Mutating a minibinder against a bacterial universal stress protein

The most distinctive residue of this site on a bacterial universal stress protein was a helix arginine that met the starting minibinder through salt bridges, hydrogen bonding and nonpolar contact all at once. All structures here were modelled, and whether a mutation helped, hurt or made no difference was decided by computation, not measurement.

Target: MVQVKKMAFSTDFSENADQAFDLAFDLAKKYGAQLFLVHVVPPLVFPSPTMEEFISEQPNYQFIEQVSQRSIEQMESRYVQRMGDYSNHQVRVLSGHPASELLNFIDQEQLDLIVMGTHGFTGLAHFFLGSTAEKVVRRANCSVLTVRSRTK

Starting binder: DEKIKMTIDDNANVNVDPIGPFSSNEDVLEALKYGLKIIKKAIKKQKKKGKKKKAKKLKKFYRFLKELYKYAKKNPGEVTPSQLLVYLLALENI

A model of the two together, with the target as the first chain:
Amino acid sequence: MVQVKKMAFSTDFSENADQAFDLAFDLAKKYGAQLFLVHVVPPLVFPSPTMEEFISEQPNYQFIEQVSQRSIEQMESRYVQRMGDYSNHQVRVLSGHPASELLNFIDQEQLDLIVMGTHGFTGLAHFFLGSTAEKVVRRANCSVLTVRSRTK
Amino acid sequence: DEKIKMTIDDNANVNVDPIGPFSSNEDVLEALKYGLKIIKKAIKKQKKKGKKKKAKKLKKFYRFLKELYKYAKKNPGEVTPSQLLVYLLALENI
Repeated sequence: MVQVKKMAFSTDFSENADQAFDLAFDLAKKYGAQLFLVHVVPPLVFPSPTMEEFISEQPNYQFIEQVSQRSIEQMESRYVQRMGDYSNHQVRVLSGHPASELLNFIDQEQLDLIVMGTHGFTGLAHFFLGSTAEKVVRRANCSVLTVRSRTK
Repeated sequence: DEKIKMTIDDNANVNVDPIGPFSSNEDVLEALKYGLKIIKKAIKKQKKKGKKKKAKKLKKFYRFLKELYKYAKKNPGEVTPSQLLVYLLALENI
């Protein structure tokens, strides 16, 4: 029988992720599970040379720390404030390729379940998983729950 | 609803957060358009004060956001909310 003692909620700060949080939190309460609230800061990659030319210096560790701190603040205001007195949680901000960092985190923490949004941001989200969700579903060593967005 | 929170002080320091919710590429485009409007006002303010160096800094910020807007419009879904946060914070460090 699968018990859920450690679980994660992964967010990209989309509305779809916010809806996935509601289900993740409900499940954490029902299992009494430790809930990791996880965000992966993606690398700063410019899609064109034109955009890269505006940034004269490569980001340094101080920039990465600033982005991580802002991500923590976003996680607190969006999700932790909604958890009331549920103290069995941790906020984790990772840095790197989202799918790779999530898969590593799953193994490192020995998660039983990860909850994430499908990819409710593109016009294809209704019929396809986003690339992060698809890779996690295929490769994760734990149960994966993908939460579809409700259309407005 | 503006989807981002952007403030620009008299020293041309920019603080910006994506606040969402972001449910579509149009939300990203609206956030970027709002940011461009705010920066344009700040450029005019710095020029009226004779602050050429600060106006030049804000013009660089404006041009980057305009390029980001063009990219997001041409490539729907390629600028996610998490990537938007990284891009906006990179601009704060210009």

That arginine was the target's Arg70. Each mutant was compared with the parent, meaning the best design up to that point.

The first mutant put isoleucine in place of Leu89, which lay in the binder's third helix against the target's Phe63, Val67 and Arg70. This was predicted to strengthen binding, and it became the parent. Ile89 kept those partners and added Gln66, so its branched shape may have fitted better, although contacts also shifted elsewhere.

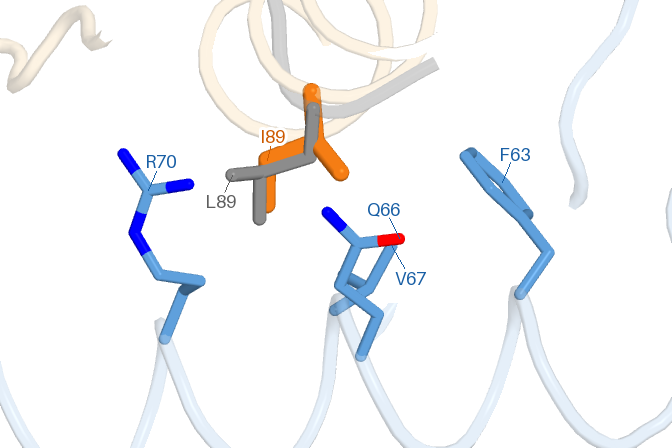
Isoleucine (orange) in place of Leu89 (gray), with the target's Phe63, Gln66, Val67 and Arg70 in blue. Each close-up shows one of several predicted models, with close polar atoms joined by dashes; the text counts only contacts that most of the models share.

Next came methionine in place of Pro18 and phenylalanine in place of Leu85. The proline had touched the target's Gln74 and made backbone hydrogen bonds to Gln74 and Arg78, while the leucine had touched Phe13 and Ser71. Relative to the parent, this mutant was predicted to bind better, and both mutations were carried forward. Met18 reached the target's Phe13 and kept the bond to Gln74, and Phe85 added Arg70 and Gln74. More nonpolar surface around Phe13 plausibly helped, but the credit could not be divided.

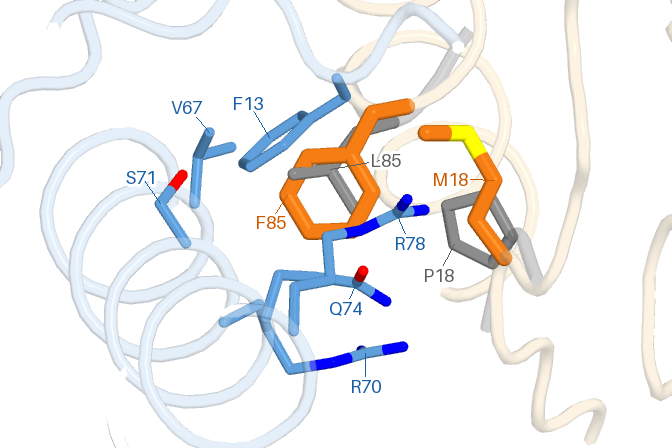
Methionine in place of Pro18 and phenylalanine in place of Leu85, near the target's Phe13, Arg70, Ser71 and Gln74.

Glutamine went in place of Arg63, which rested on the target's Phe54 from the binder's second helix. In the model, this likely left complex formation unaffected, and the parent stayed. Gln63 touched the same ring, suggesting that the charge was dispensable.

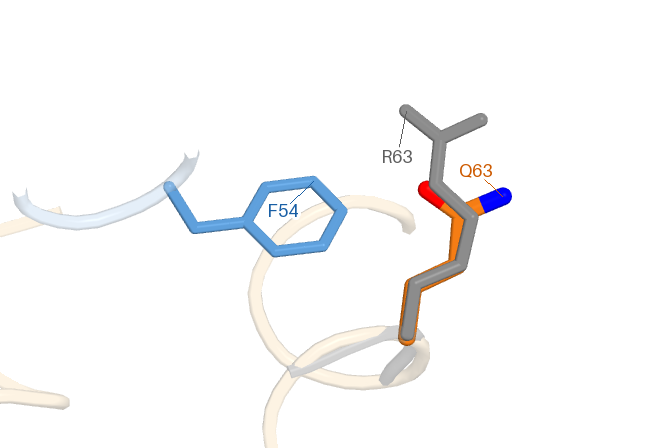
Glutamine in place of Arg63, beside the target's Phe54.

Phenylalanine was tried in place of Val28, a first-helix residue touching the target's Phe121. Given this mutation, the model expected greatly diminished binding. Phe28 still met Phe121, but the binder's Met18 lost hold of the target's Phe13 and Gln74. The bulkier ring may have pushed the binder out of position.

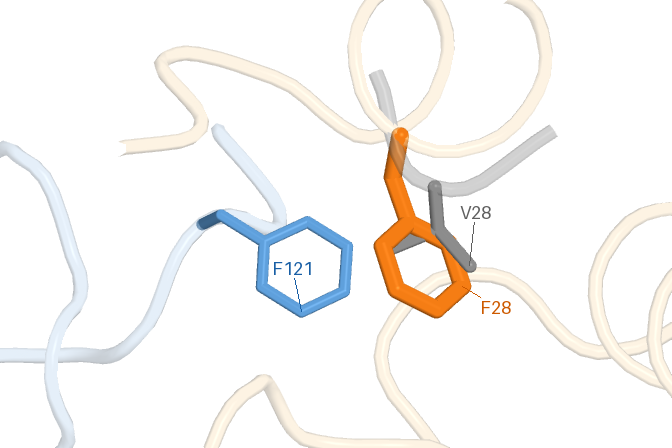
Phenylalanine in place of Val28, beside the target's Phe121.

Glutamate then went in place of both Asp17, which formed a salt bridge with the target's Arg70, and Gly20, a loop residue with no lasting target contact. The pair weakened predicted binding. Glu17 lost the bridge despite keeping the charge, Glu20 only grazed the target's Arg78, and the binder's Ile19 lost its backbone bond to Arg78. Either mutation could have been responsible.

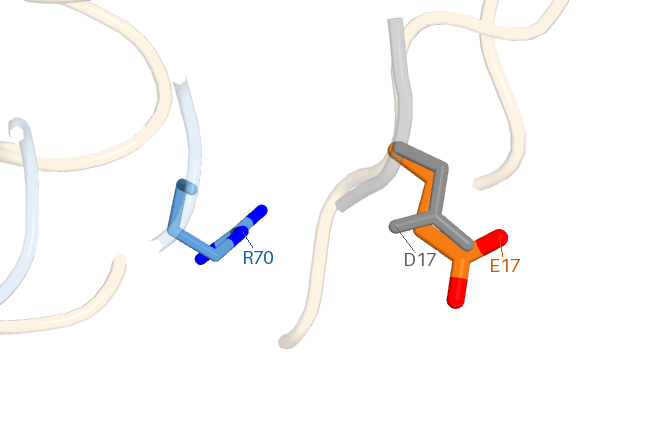
Glutamate in place of Asp17, near the target's Arg70.

Another mutant had alanine in place of Glu78, a binder loop residue with no persistent partner on the target. It was expected to bind about the same as the parent and was not kept. The alanine made no contact either, which likely explained the indifference.

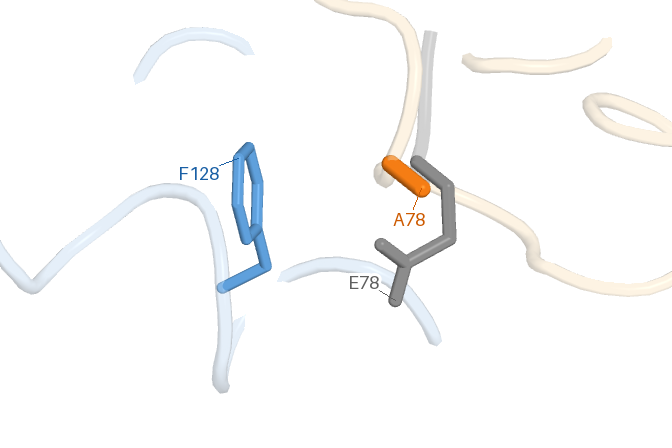
Alanine in place of Glu78, near the target's Phe128.

Glutamate in place of Gly20 was next combined with asparagine in place of Lys74, neither original having held on to the target. Together they were predicted to disfavor complex formation. Asn74 stayed clear, Glu20 again brushed the target's Arg78, and Ile19's backbone bond to it again disappeared. The repetition suggested that this binder loop needed glycine's flexibility, though Glu20 was never tested alone.

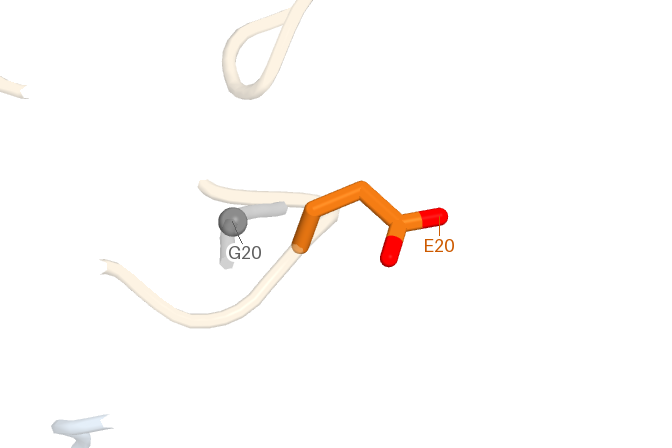
Glutamate in place of Gly20, with no target residue close enough to draw.

Isoleucine was put in place of Lys60, which leaned on the target's Phe54. The model expected essentially unaltered binding, so the parent remained. Ile60 met the same ring, presumably supplying what the lysine's hydrocarbon stem had.

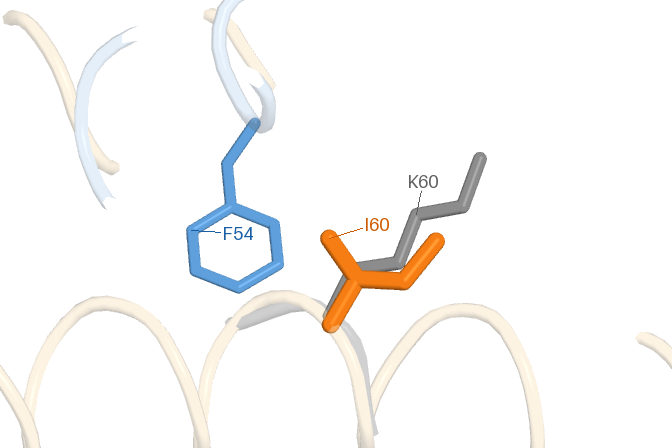
Isoleucine in place of Lys60, beside the target's Phe54.

Phenylalanine in place of Val28, by the target's Phe121, returned with arginine in place of Ser82. The serine had touched the target's Asp12 and Pro42 and shared a backbone hydrogen bond with Asp12. The combination sharply weakened predicted binding. Arg82 lost that bond but reached the target's Ser10, His39 and Pro98, while the binder's Met18 again let go of Phe13 and Gln74. Phe28 had done similar damage alone, making it the likelier cause.

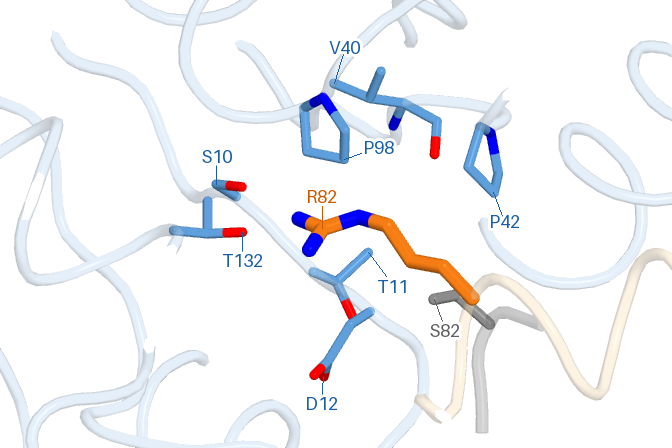
Arginine in place of Ser82, near the target's Ser10, Asp12, Pro42 and Pro98.

Arginine went in place of Met18, the strand residue contacting the target's Phe13 and Gln74. Relative to the parent, this was predicted to bind far worse. Arg18 hardly reached Gln74, and both it and the binder's Phe85 were out of contact with Phe13. A positive charge seemed ill suited to a nonpolar spot near the target's Arg78.

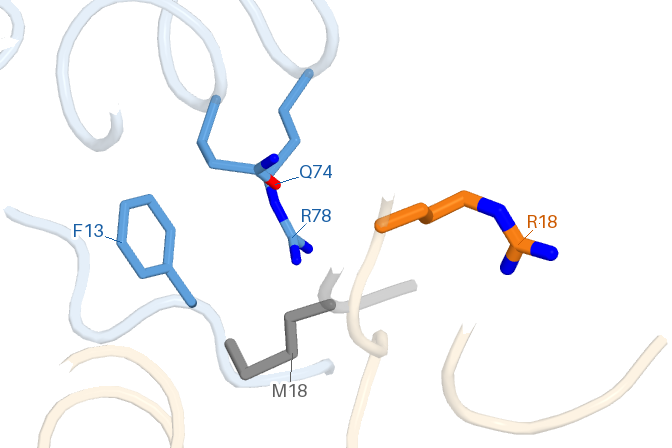
Arginine in place of Met18, near the target's Phe13, Gln74 and Arg78.

Tryptophan was tried in place of Phe64, which sat among the target's Phe46, Met51, Phe54 and Ile55. As modelled, it likely left complex formation unaffected, and it was not adopted. Trp64 gave up Phe46 but hydrogen-bonded to the backbone of Met51, apparently an even trade between large aromatics.

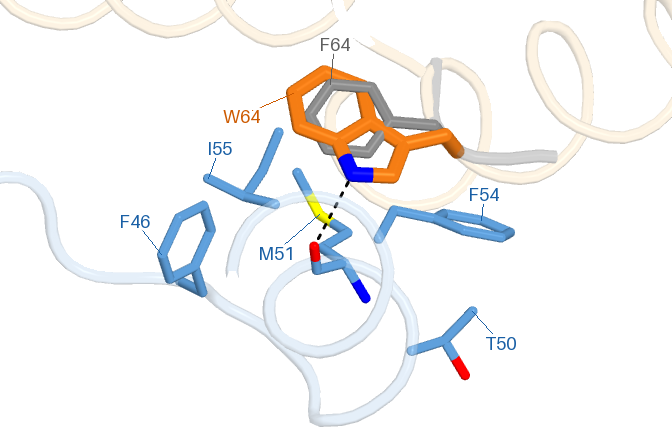
Tryptophan in place of Phe64, among the target's Phe46, Met51, Phe54 and Ile55.

One helical turn along, lysine went in place of Leu68, which touched the target's Met51. The model expected much diminished binding. Lys68 found no lasting partner, and the binder's Met18 and Arg63 lost their contacts too. A charged group probably could not replace leucine against the greasy methionine.

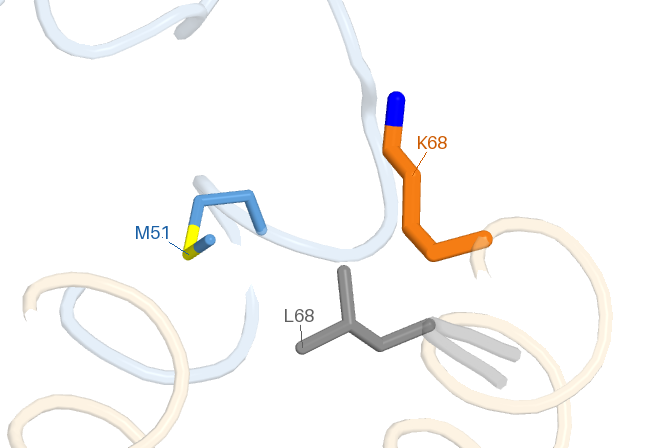
Lysine in place of Leu68, near the target's Met51.

Serine in place of Phe64, in the cluster around the target's Met51, came with methionine in place of Ile89, which touched the target's Phe63, Gln66, Val67 and Arg70. These were predicted to weaken binding severely. Ser64 kept only Phe54, and Met89 lost Gln66. Removing the ring probably left a hydrophobic gap, but the effects were not separated.

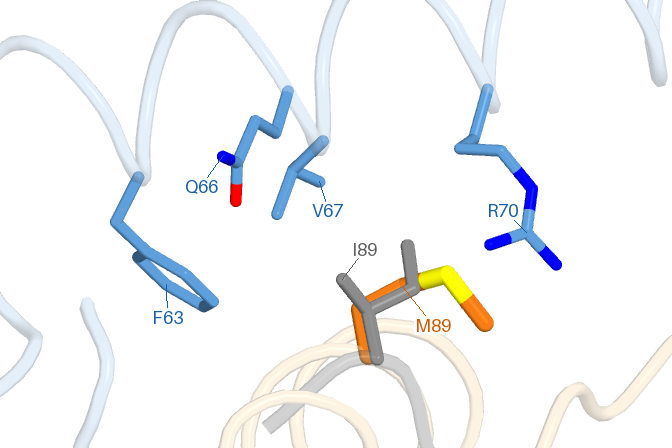
Methionine in place of Ile89, with the target's Phe63, Gln66, Val67 and Arg70.

Arginine in place of Ser82, next to the target's Asp12 and Pro42, was then tested alone. Its computed binding was about the same as that of the parent, which was retained. Arg82 preserved the backbone bond to Asp12, touched Pro98 and hydrogen-bonded to the backbone of Val40. That tolerance pointed further toward Phe28 as the trouble in the earlier pair.

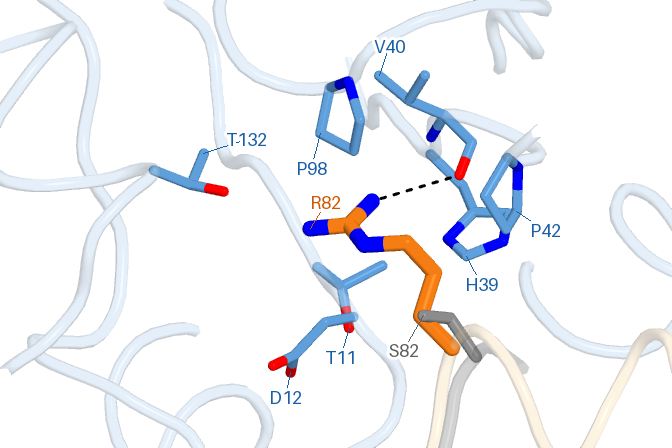
Arginine in place of Ser82, near the target's Asp12, Val40, Pro42 and Pro98.

Serine went in place of Ala31, a first-helix residue that did not engage the target. Complex formation was predicted to be unaffected, and the alanine was kept. Ser31 made no contact either, as seemed reasonable for a small change off the interface.

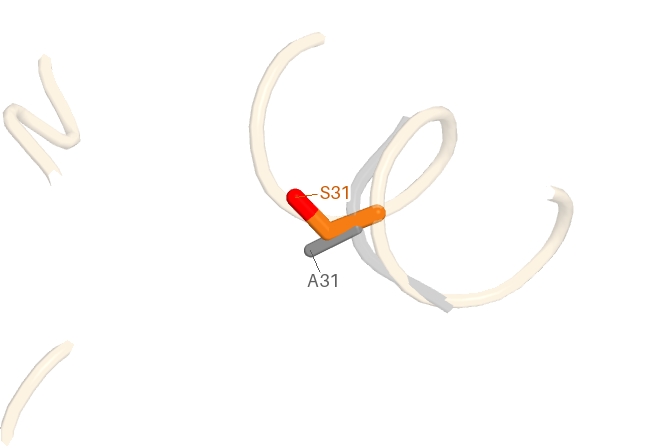
Serine in place of Ala31, with no target residue close enough to draw.

Methionine was placed at both Val28, against the target's Phe121, and Ile89, against its Phe63, Gln66, Val67 and Arg70. The model expected strongly diminished binding. Met28 still touched Phe121 and Met89 again lost Gln66, modest changes that did not explain so large a drop. Crowding at position 28 was possible, but neither methionine was tested alone.

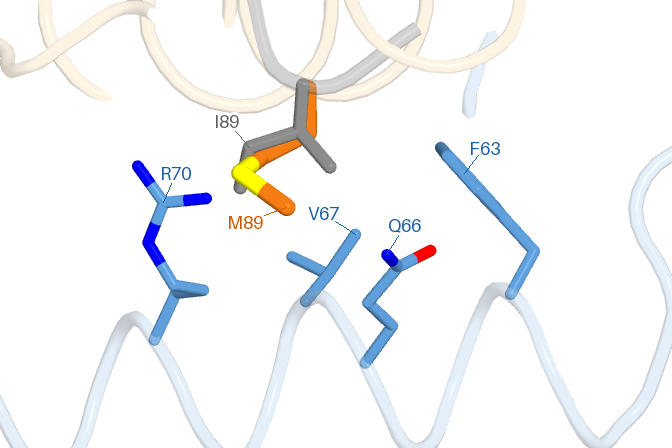
Methionine in place of Ile89, beside the target's Phe63, Gln66, Val67 and Arg70.

Valine in place of Ile89 probed that same patch by itself. It weakened predicted binding. Val89 kept the target's Val67 and Arg70 but missed Phe63 and Gln66, suggesting that branching was not enough without isoleucine's extra carbon.

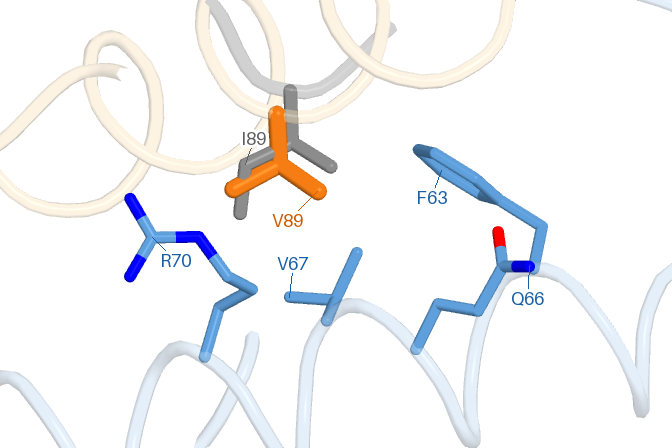
Valine in place of Ile89, with the target's Phe63, Gln66, Val67 and Arg70.

Arginine was tried in place of Tyr87, which lay against the target's Leu44, Val45, Pro47 and Met51 and hydrogen-bonded to the backbone of Val45. Relative to the parent, it was expected to bind worse. Arg87 kept that bond and Leu44 and gained Phe46, but no longer nestled against Val45, Pro47 or Met51. The ring's broad face evidently mattered beyond the hydrogen bond.

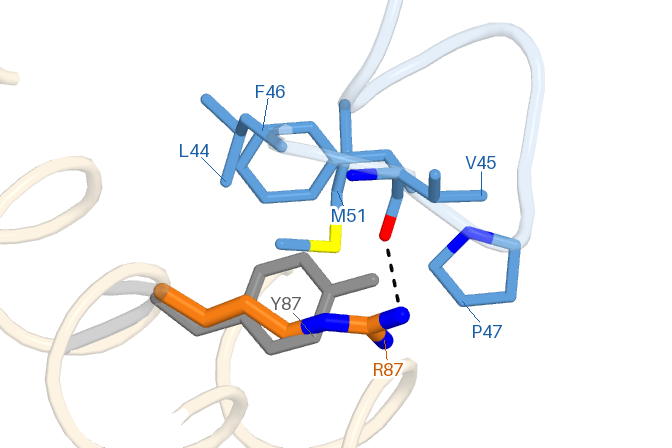
Arginine in place of Tyr87, among the target's Leu44, Val45, Phe46, Pro47 and Met51.

The best design overall therefore carried Met18, Phe85 and Ile89, and it was predicted to bind far better than the start, with a confidently modelled interface.

Final binder: DEKIKMTIDDNANVNVDMIGPFSSNEDVLEALKYGLKIIKKAIKKQKKKGKKKKAKKLKKFYRFLKELYKYAKKNPGEVTPSQLFVYLIALENI

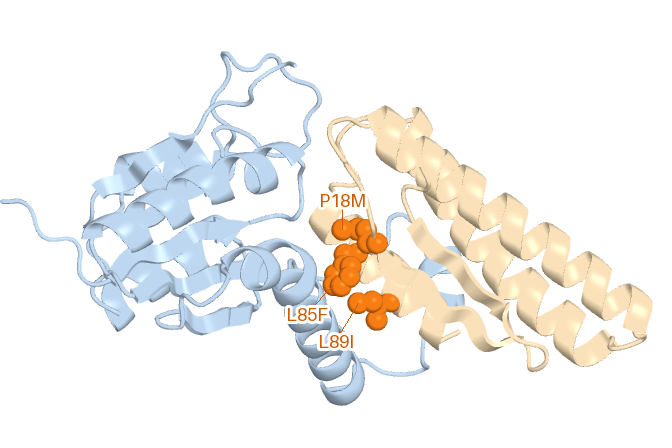
The final complex, with the target pale blue, the binder pale orange and the side chains that differ from the start as orange spheres.

Overall, the predictions favored well-fitted nonpolar side chains. The binder's Met18 and Phe85 covered the target's Phe13, and isoleucine was the preferred residue at binder position 89, between the target's Phe63 and Arg70. Around the target's Met51, they favored a large aromatic at binder position 64, leucine at 68 and tyrosine at 87, with compact Val28 against the target's Phe121. The polar anchors included the binder's Asp17 and Glu92, bridging to Arg70, and backbone bonds to the target's Gln74 and Arg78, with the binder's Gly20 probably best left alone.

Binder positions 31, 60, 63, 78 and 82 tolerated the substitutions tried, without predicted gain. The models argued against positive charge at 18, 68 or 87, extra bulk at 28 and a shorter side chain at 89.